Interviewer: The target is Elongator complex protein 2 from Anisakis simplex.

Target sequence: MKASSKTDGVHSRIIWTCSWSSDDRYFATGARDKKVALWSVAANDNEEKSTHVQIALQSKRSESVTAIAFCPCLLNQSYVLAIGLENGQIELVAWNPSIGTATDLSLLASLDGCRAHSQTIARLRFRPKPGKWMSVCESEKSTNENIYELASVANDNAVKVHRIHLLN

Starting minibinder: GEEDYIEYALLDANGNELQPRKRQPYDPNDKVVTFVAQLPEDYDLSNDSDYVAVELKRYDGKSKEEEEEYIFVFIDN

Computed backbone of the complex, before any changes:
């Protein structure tokens, strides 16, 4: 079952980008209406393989959303997403659907200016696992869950790889 | 101090370097470290056939030994 009938009306513009969580429980959509929508696939646990898609969150961003990626790893039970914007900014956000529907995306990091791009973000990719660089040294937590590497490509013809150390 | 460094390259679908490899030192204590490469001028990101991957190799600054290697691929499939 596809989710097409439930996605109508959430975005006022054509959906530009989407990404699935690695556990297949959620997907994210982004559009020129400056919204990120998170969708729950509620039928994963019923006795039949029918699927129902329900809106789990709508979050307004500062600009049109041109790229989205789910991180394959959780951060303290939260999903982590990268959001690429039309002005070249990149946001890293956390989302915990277990805390309830009133909780918006929590900003973890924002890349802008010289750390980001000067034009539209076209593509985003997380490294499959958190990095092992010096972020696992003694000044870090004993777990390696807080270091992420994100590659971005934009219409400014730049390819950037960002190593981001998220604080707990 | 400790000057670990990164070597990086942009690769096409056949693994050819799209530009000469670059080396960049980095401070492992920085919370955000960014490495930058430039796509060729004739690449069109709206064109799904224009493949690019980024290969990174991280080296220990003291031993000069390669510690990690990974590749980001920007084609959806």
């Amino acid at each position: 079952m596809k989710a097409s009938s439930k996605t109508d009306g959430v975005h006022s513009r054509i959906i530009w980008t989407c990404s699935w969580s690695s556990d297949d429980r959620y997907f994210a959509t982004g559009a020129r209406d400056k919204k990120v929508a998170l969708w729950s696939v509620a039928a994963n646990d019923n006795e039949e393989k029918s699927t129902h898609v329900q809106i789990a969150l709508q979050s307004k961003r500062s600009e049109s959303v041109t790229a989205i990626a789910f991180c394959p790893c959780l951060l303290n039970q939260s999903y982590v997403l990268a959001i690429g914007l039309e002005n070249g900014q990149i946001e890293l956000v956390a989302w915990n659907p277990s805390i309830g529907t009133a909780t918006d995306l929590s900003l973890l990091a924002s890349l802008d200016g010289c750390r980001a791009h000067s034009q539209t973000i076209a593509r985003l990719r997380f490294r499959p696992k958190p990095g092992k660089w010096m972020s696992v040294c003694e000044s870090e937590k004993s777990t390696n869950e807080n270091i992420y590497e994100l590659a971005s490509v934009a219409n400014d013809n730049a390819v950037k790889v960002h190593r981001i150390h998220l604080l707990n | 101090g400790e000057e670990d460094y990164i070597e990086y390259a942009l690769l096409d679908a056949n693994g050819n370097e799209l530009q000469p490899r670059k080396r960049q030192p980095y401070d492992p204590n920085d919370k955000v470290v960014t490495f930058v490469a430039q796509l060729p001028e004739d690449y069109d990101l709206s064109n799904d056939s224009d493949y690019v991957a980024v290969e990174l190799k991280r080296y220990d600054g003291k031993s000069k030994e390669e510690e990690e290697e990974y590749i980001f691929v920007f084609i959806d499939n």

Designer: All structures and binding outcomes here are computed predictions, not measurements.

Interviewer: Is K31E favourable or unfavourable for binding?

Designer: Neither; the prediction is neutral. The binder's loop residue Lys31 rests against the target's Leu167 and shares a backbone hydrogen bond with His165. Glutamate loses the packing but keeps the bond, which needs no particular side chain. The starting design remains the parent sequence.

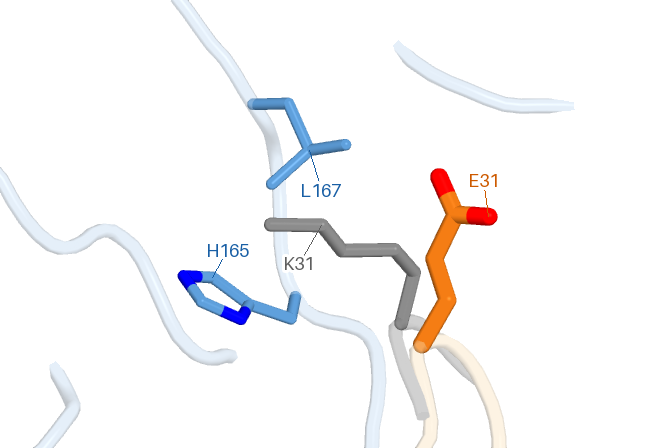
K31E near the target's His165 and Leu167, with the old side chain gray, the new one orange and target residues blue. Dashes in these pictures mark polar contacts in a single prediction; the discussion ignores those that don't recur across predictions.

Interviewer: Does D4L improve complementarity with the target?

Designer: No, predicted binding is essentially unchanged. Neither aspartate nor leucine makes steady target contact from this loop, so the change is not kept.

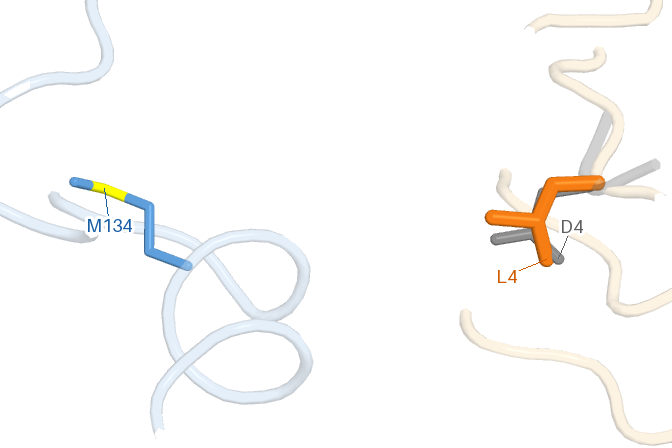
D4L with the target's Met134.

Interviewer: Suppose V36L were present. Would the binder be poorer?

Designer: Yes, it is predicted to be poorer. Val36, in the binder's third strand, lies against the target's Lys160. Leucine suits strands less well than beta-branched valine, but this candidate has no reliable pose to test that explanation.

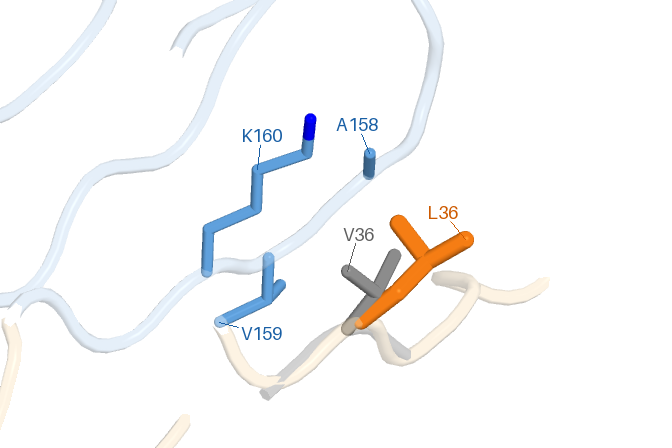
V36L with the target's Ala158, Val159 and Lys160.

Interviewer: Does E41D+D76G reduce binding?

Designer: No, modelled binding holds. Both loop positions are peripheral: residue 41 grazes the target's Asn157 either way, while residue 76 goes from brushing Arg125 to brushing Arg123. The parent sequence stays.

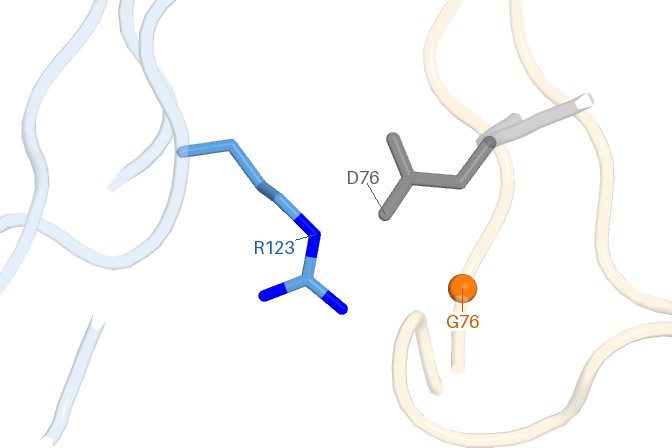
D76G near the target's Arg123, with the old binder laid onto the new pose.

Interviewer: Is the R58F version a better binder than the parent sequence?

Designer: No, it is predicted to be poorer. Arg58, in the binder's fourth strand, leans on the target's Trp133. Phenylalanine removes its charge and hydrogen bonding, but no dependable pose emerges to show whether that is the cause.

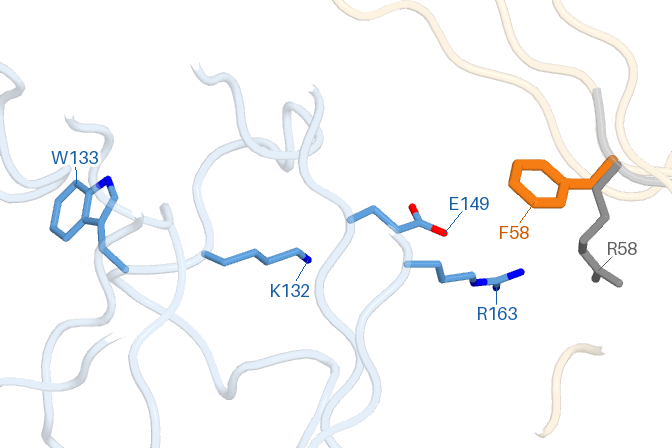
R58F with the target's Lys132, Trp133, Glu149 and Arg163.

Interviewer: What effect does I6G+L45A have?

Designer: An unfavourable one, by prediction. The binder's Ile6, in the first strand, contacts the target's Trp133, and its loop residue Leu45 contacts Val153. Both changes remove hydrophobic bulk, and glycine can loosen a strand. The resulting pose is uncertain, and neither change can be blamed alone.

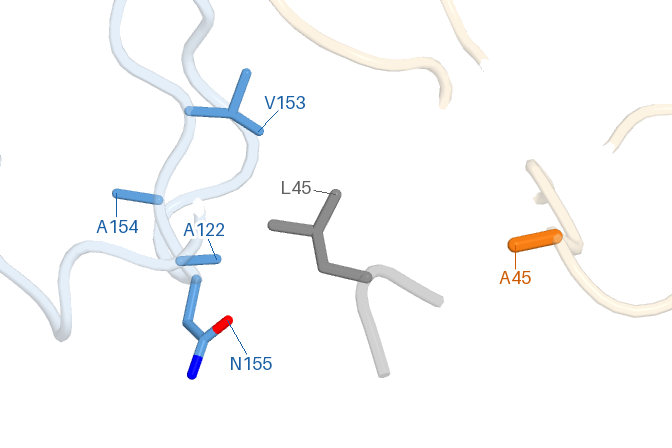
L45A near the target's Val153, Ala154 and Asn155, with the variant laid onto the earlier pose.

Interviewer: Does P28S+V73I improve the fit?

Designer: Yes, predicted binding improves. In the binder's loop, Pro28 touches the target's Met134 and makes a backbone hydrogen bond to Arg163; Ser28 bonds through its backbone to His165 instead. In the fifth strand, Val73 only skims the target's Arg125, whereas Ile73 nestles against Arg125, Arg127, Glu149 and Ala151.

The binder's Phe72 previously occupies that patch, so the strand seems to slide along. Isoleucine plausibly suits the alanine and the nonpolar stems of those charged residues, though the changes share the credit. This becomes the parent sequence.

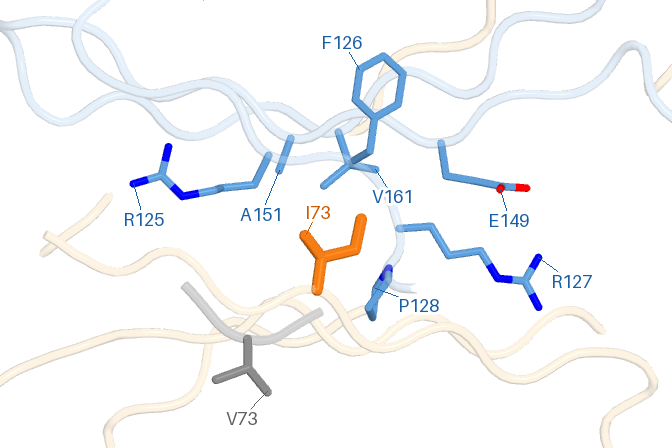
V73I with the target's Arg125, Arg127, Glu149 and Ala151, with the old binder laid onto the new pose.

Interviewer: With V32L, would binding be poorer?

Designer: Yes, in the prediction. The binder's Val32, in the third strand, fits against the target's Leu111, Arg115 and Ile164. Leucine loses Ile164, and the binder's nearby Thr34 stops packing against His162. The site appears to prefer valine's compact shape.

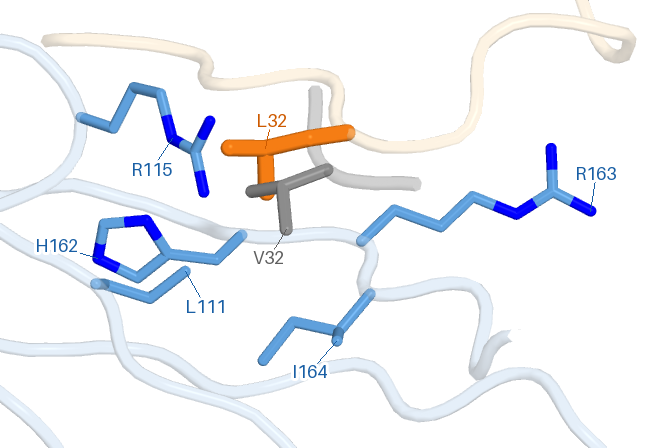
V32L with the target's Leu111, Arg115 and Ile164.

Interviewer: Does S28Q+F35Q weaken binding?

Designer: Yes, predicted binding falls, and the pose shifts. Gln28 loses the binder loop's bond to the target's His165. In the third strand, Phe35 covers the target's Val161 and pairs with its backbone, while Gln35 merely brushes Val159 and Lys160. A polar amide probably suits that hydrophobic spot badly, but either change could contribute.

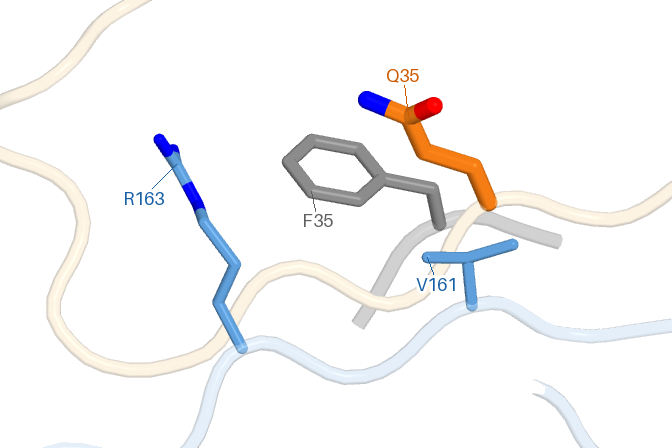
F35Q with the target's Val161 and Arg163.

Interviewer: Does the D30Y+T34I version bind better than the parent sequence?

Designer: No, it is expected to bind worse, again with a shifted pose. The binder's loop position 30 has little contact either way. Thr34, in the third strand, touches the target's Lys160 and hydrogen-bonds to His162. Isoleucine touches Lys160 and Arg115 but has no hydroxyl for that bond, a plausible cost, though not isolated here.

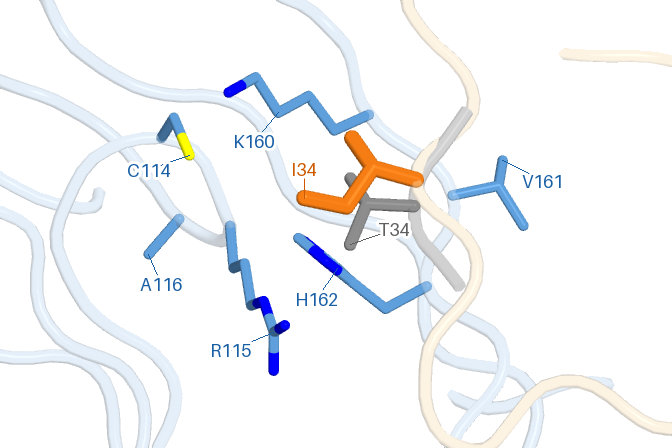
T34I with the target's Arg115, Lys160 and His162.

Interviewer: Does V36E+F72Y help or hinder?

Designer: It is predicted to help. The binder's Glu36 keeps valine's packing against the target's Lys160 and adds a salt bridge, something leucine could not offer. Residue 72, in the fifth strand, only grazes the target's Pro128 with either ring. The charge pair is the likelier explanation, although neither change is tested alone. Both enter the parent sequence.

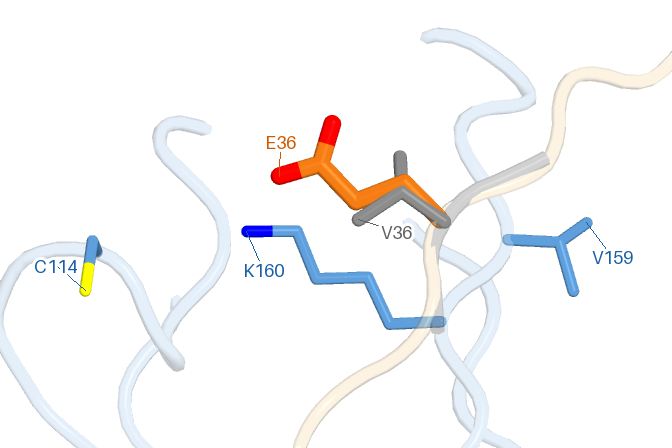
V36E with the target's Cys114, Val159 and Lys160.

Interviewer: Does R58Y make the interface more complementary?

Designer: Yes, computed binding improves. In this parent sequence, the binder's Arg58 sits near the target's Arg163, positive beside positive. Tyrosine removes that repulsion, lies against Arg163 and Glu149, and hydrogen-bonds to Glu149. The hydroxyl may explain why it fares better than phenylalanine, though that candidate has a different parent sequence. Tyr58 is carried forward.

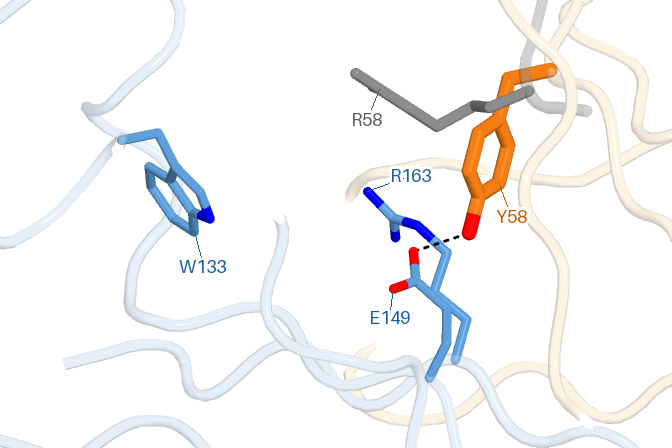
R58Y with the target's Trp133, Glu149 and Arg163.

Interviewer: Suppose we add Y26R+I75E. Would the binder suffer?

Designer: Yes, it is predicted to be far poorer, and the pose moves. The binder's loop residue Tyr26 rests on the target's Arg163; arginine trades that for a backbone hydrogen bond. Ile75, in the fifth strand, packs against the target's Arg123, Ala151 and Val153, while glutamate scarcely reaches Arg123 and Arg125. Lost hydrophobic packing probably matters, though both changes may contribute.

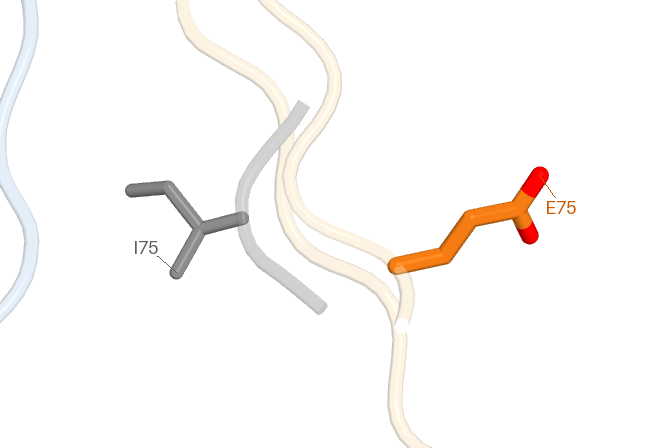
I75E, with the old binder laid onto the new pose and no target residue close enough to draw.

Interviewer: Does P40H reduce binding?

Designer: Yes, the prediction is weaker. This binder loop position keeps its backbone hydrogen bond to the target's Asn157, but the binder's Tyr43 loses its own, and Glu36 loses its salt bridge. Proline's rigidity may organise the loop; the local contact alone does not explain the drop.

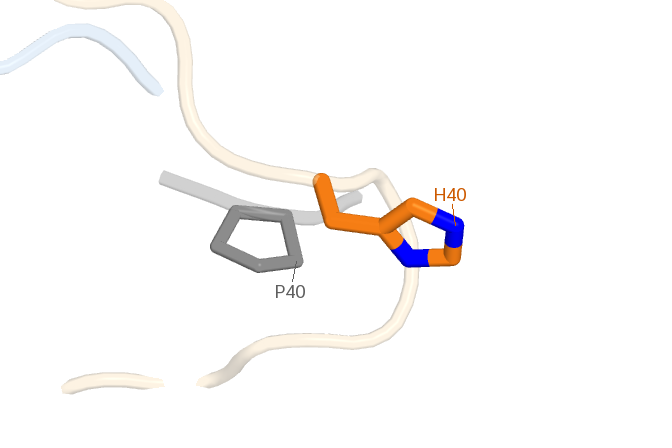
P40H, with no target residue close enough to draw.

Interviewer: Is the I75Y version a better binder?

Designer: No, it is predicted to be far poorer. Tyrosine makes no steady contact where isoleucine meets the target's Arg123, Ala151 and Val153, and the binder's Ile73 loses Arg125 and Arg127. As with glutamate, the packing disappears, suggesting that this site needs a smaller, aliphatic side chain.

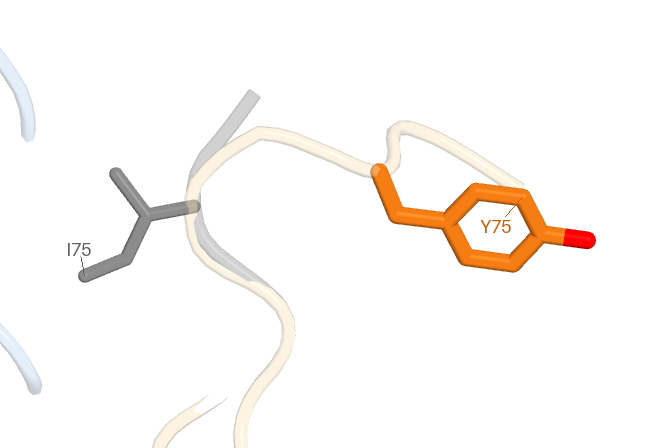
I75Y, with the old binder laid onto the new pose and no target residue close enough to draw.

Interviewer: Which design is best overall?

Designer: The one carrying P28S+V36E+R58Y+F72Y+V73I. It is predicted to bind far better than the start, with a confidently modelled interface.

Final sequence: GEEDYIEYALLDANGNELQPRKRQPYDSNDKVVTFEAQLPEDYDLSNDSDYVAVELKYYDGKSKEEEEEYIYIFIDN

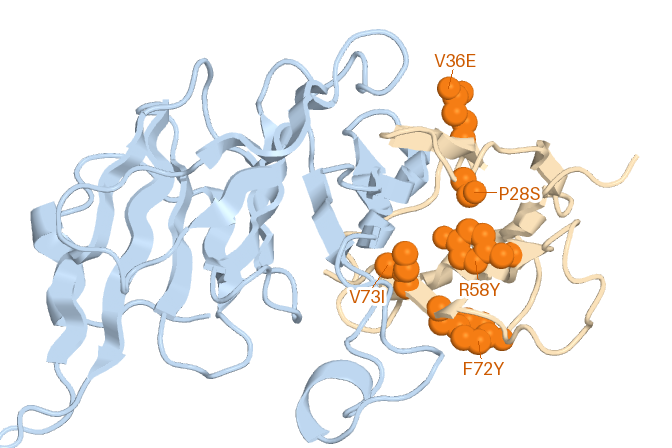
The final complex, with the target pale blue, the binder pale orange and side chains that differ from the start as orange spheres.

Interviewer: What does this target want from a binder?

Designer: The predictions favour a binder whose residues 31 to 39 pair, backbone to backbone, with the target's stretch from His165 to Asn157. Along it, they favour compact Val32 against Leu111 and Ile164, hydroxyl-bearing Thr34 at His162, hydrophobic Phe35 over Val161 and acidic Glu36 beside Lys160, with proline in the following loop at 40.

Alongside, they favour the binder's Tyr58 against the target's Glu149 and Arg163, and its Ile73 and Ile75 over the patch around Ala151 and Val153. The support for positions 34, 35, 36 and 73 comes from paired changes, so it is less certain.

They disfavour leucine at binder positions 32 and 36, phenylalanine at 58, trimming Ile6 and Leu45 together, and above all disturbing the packing of Ile75.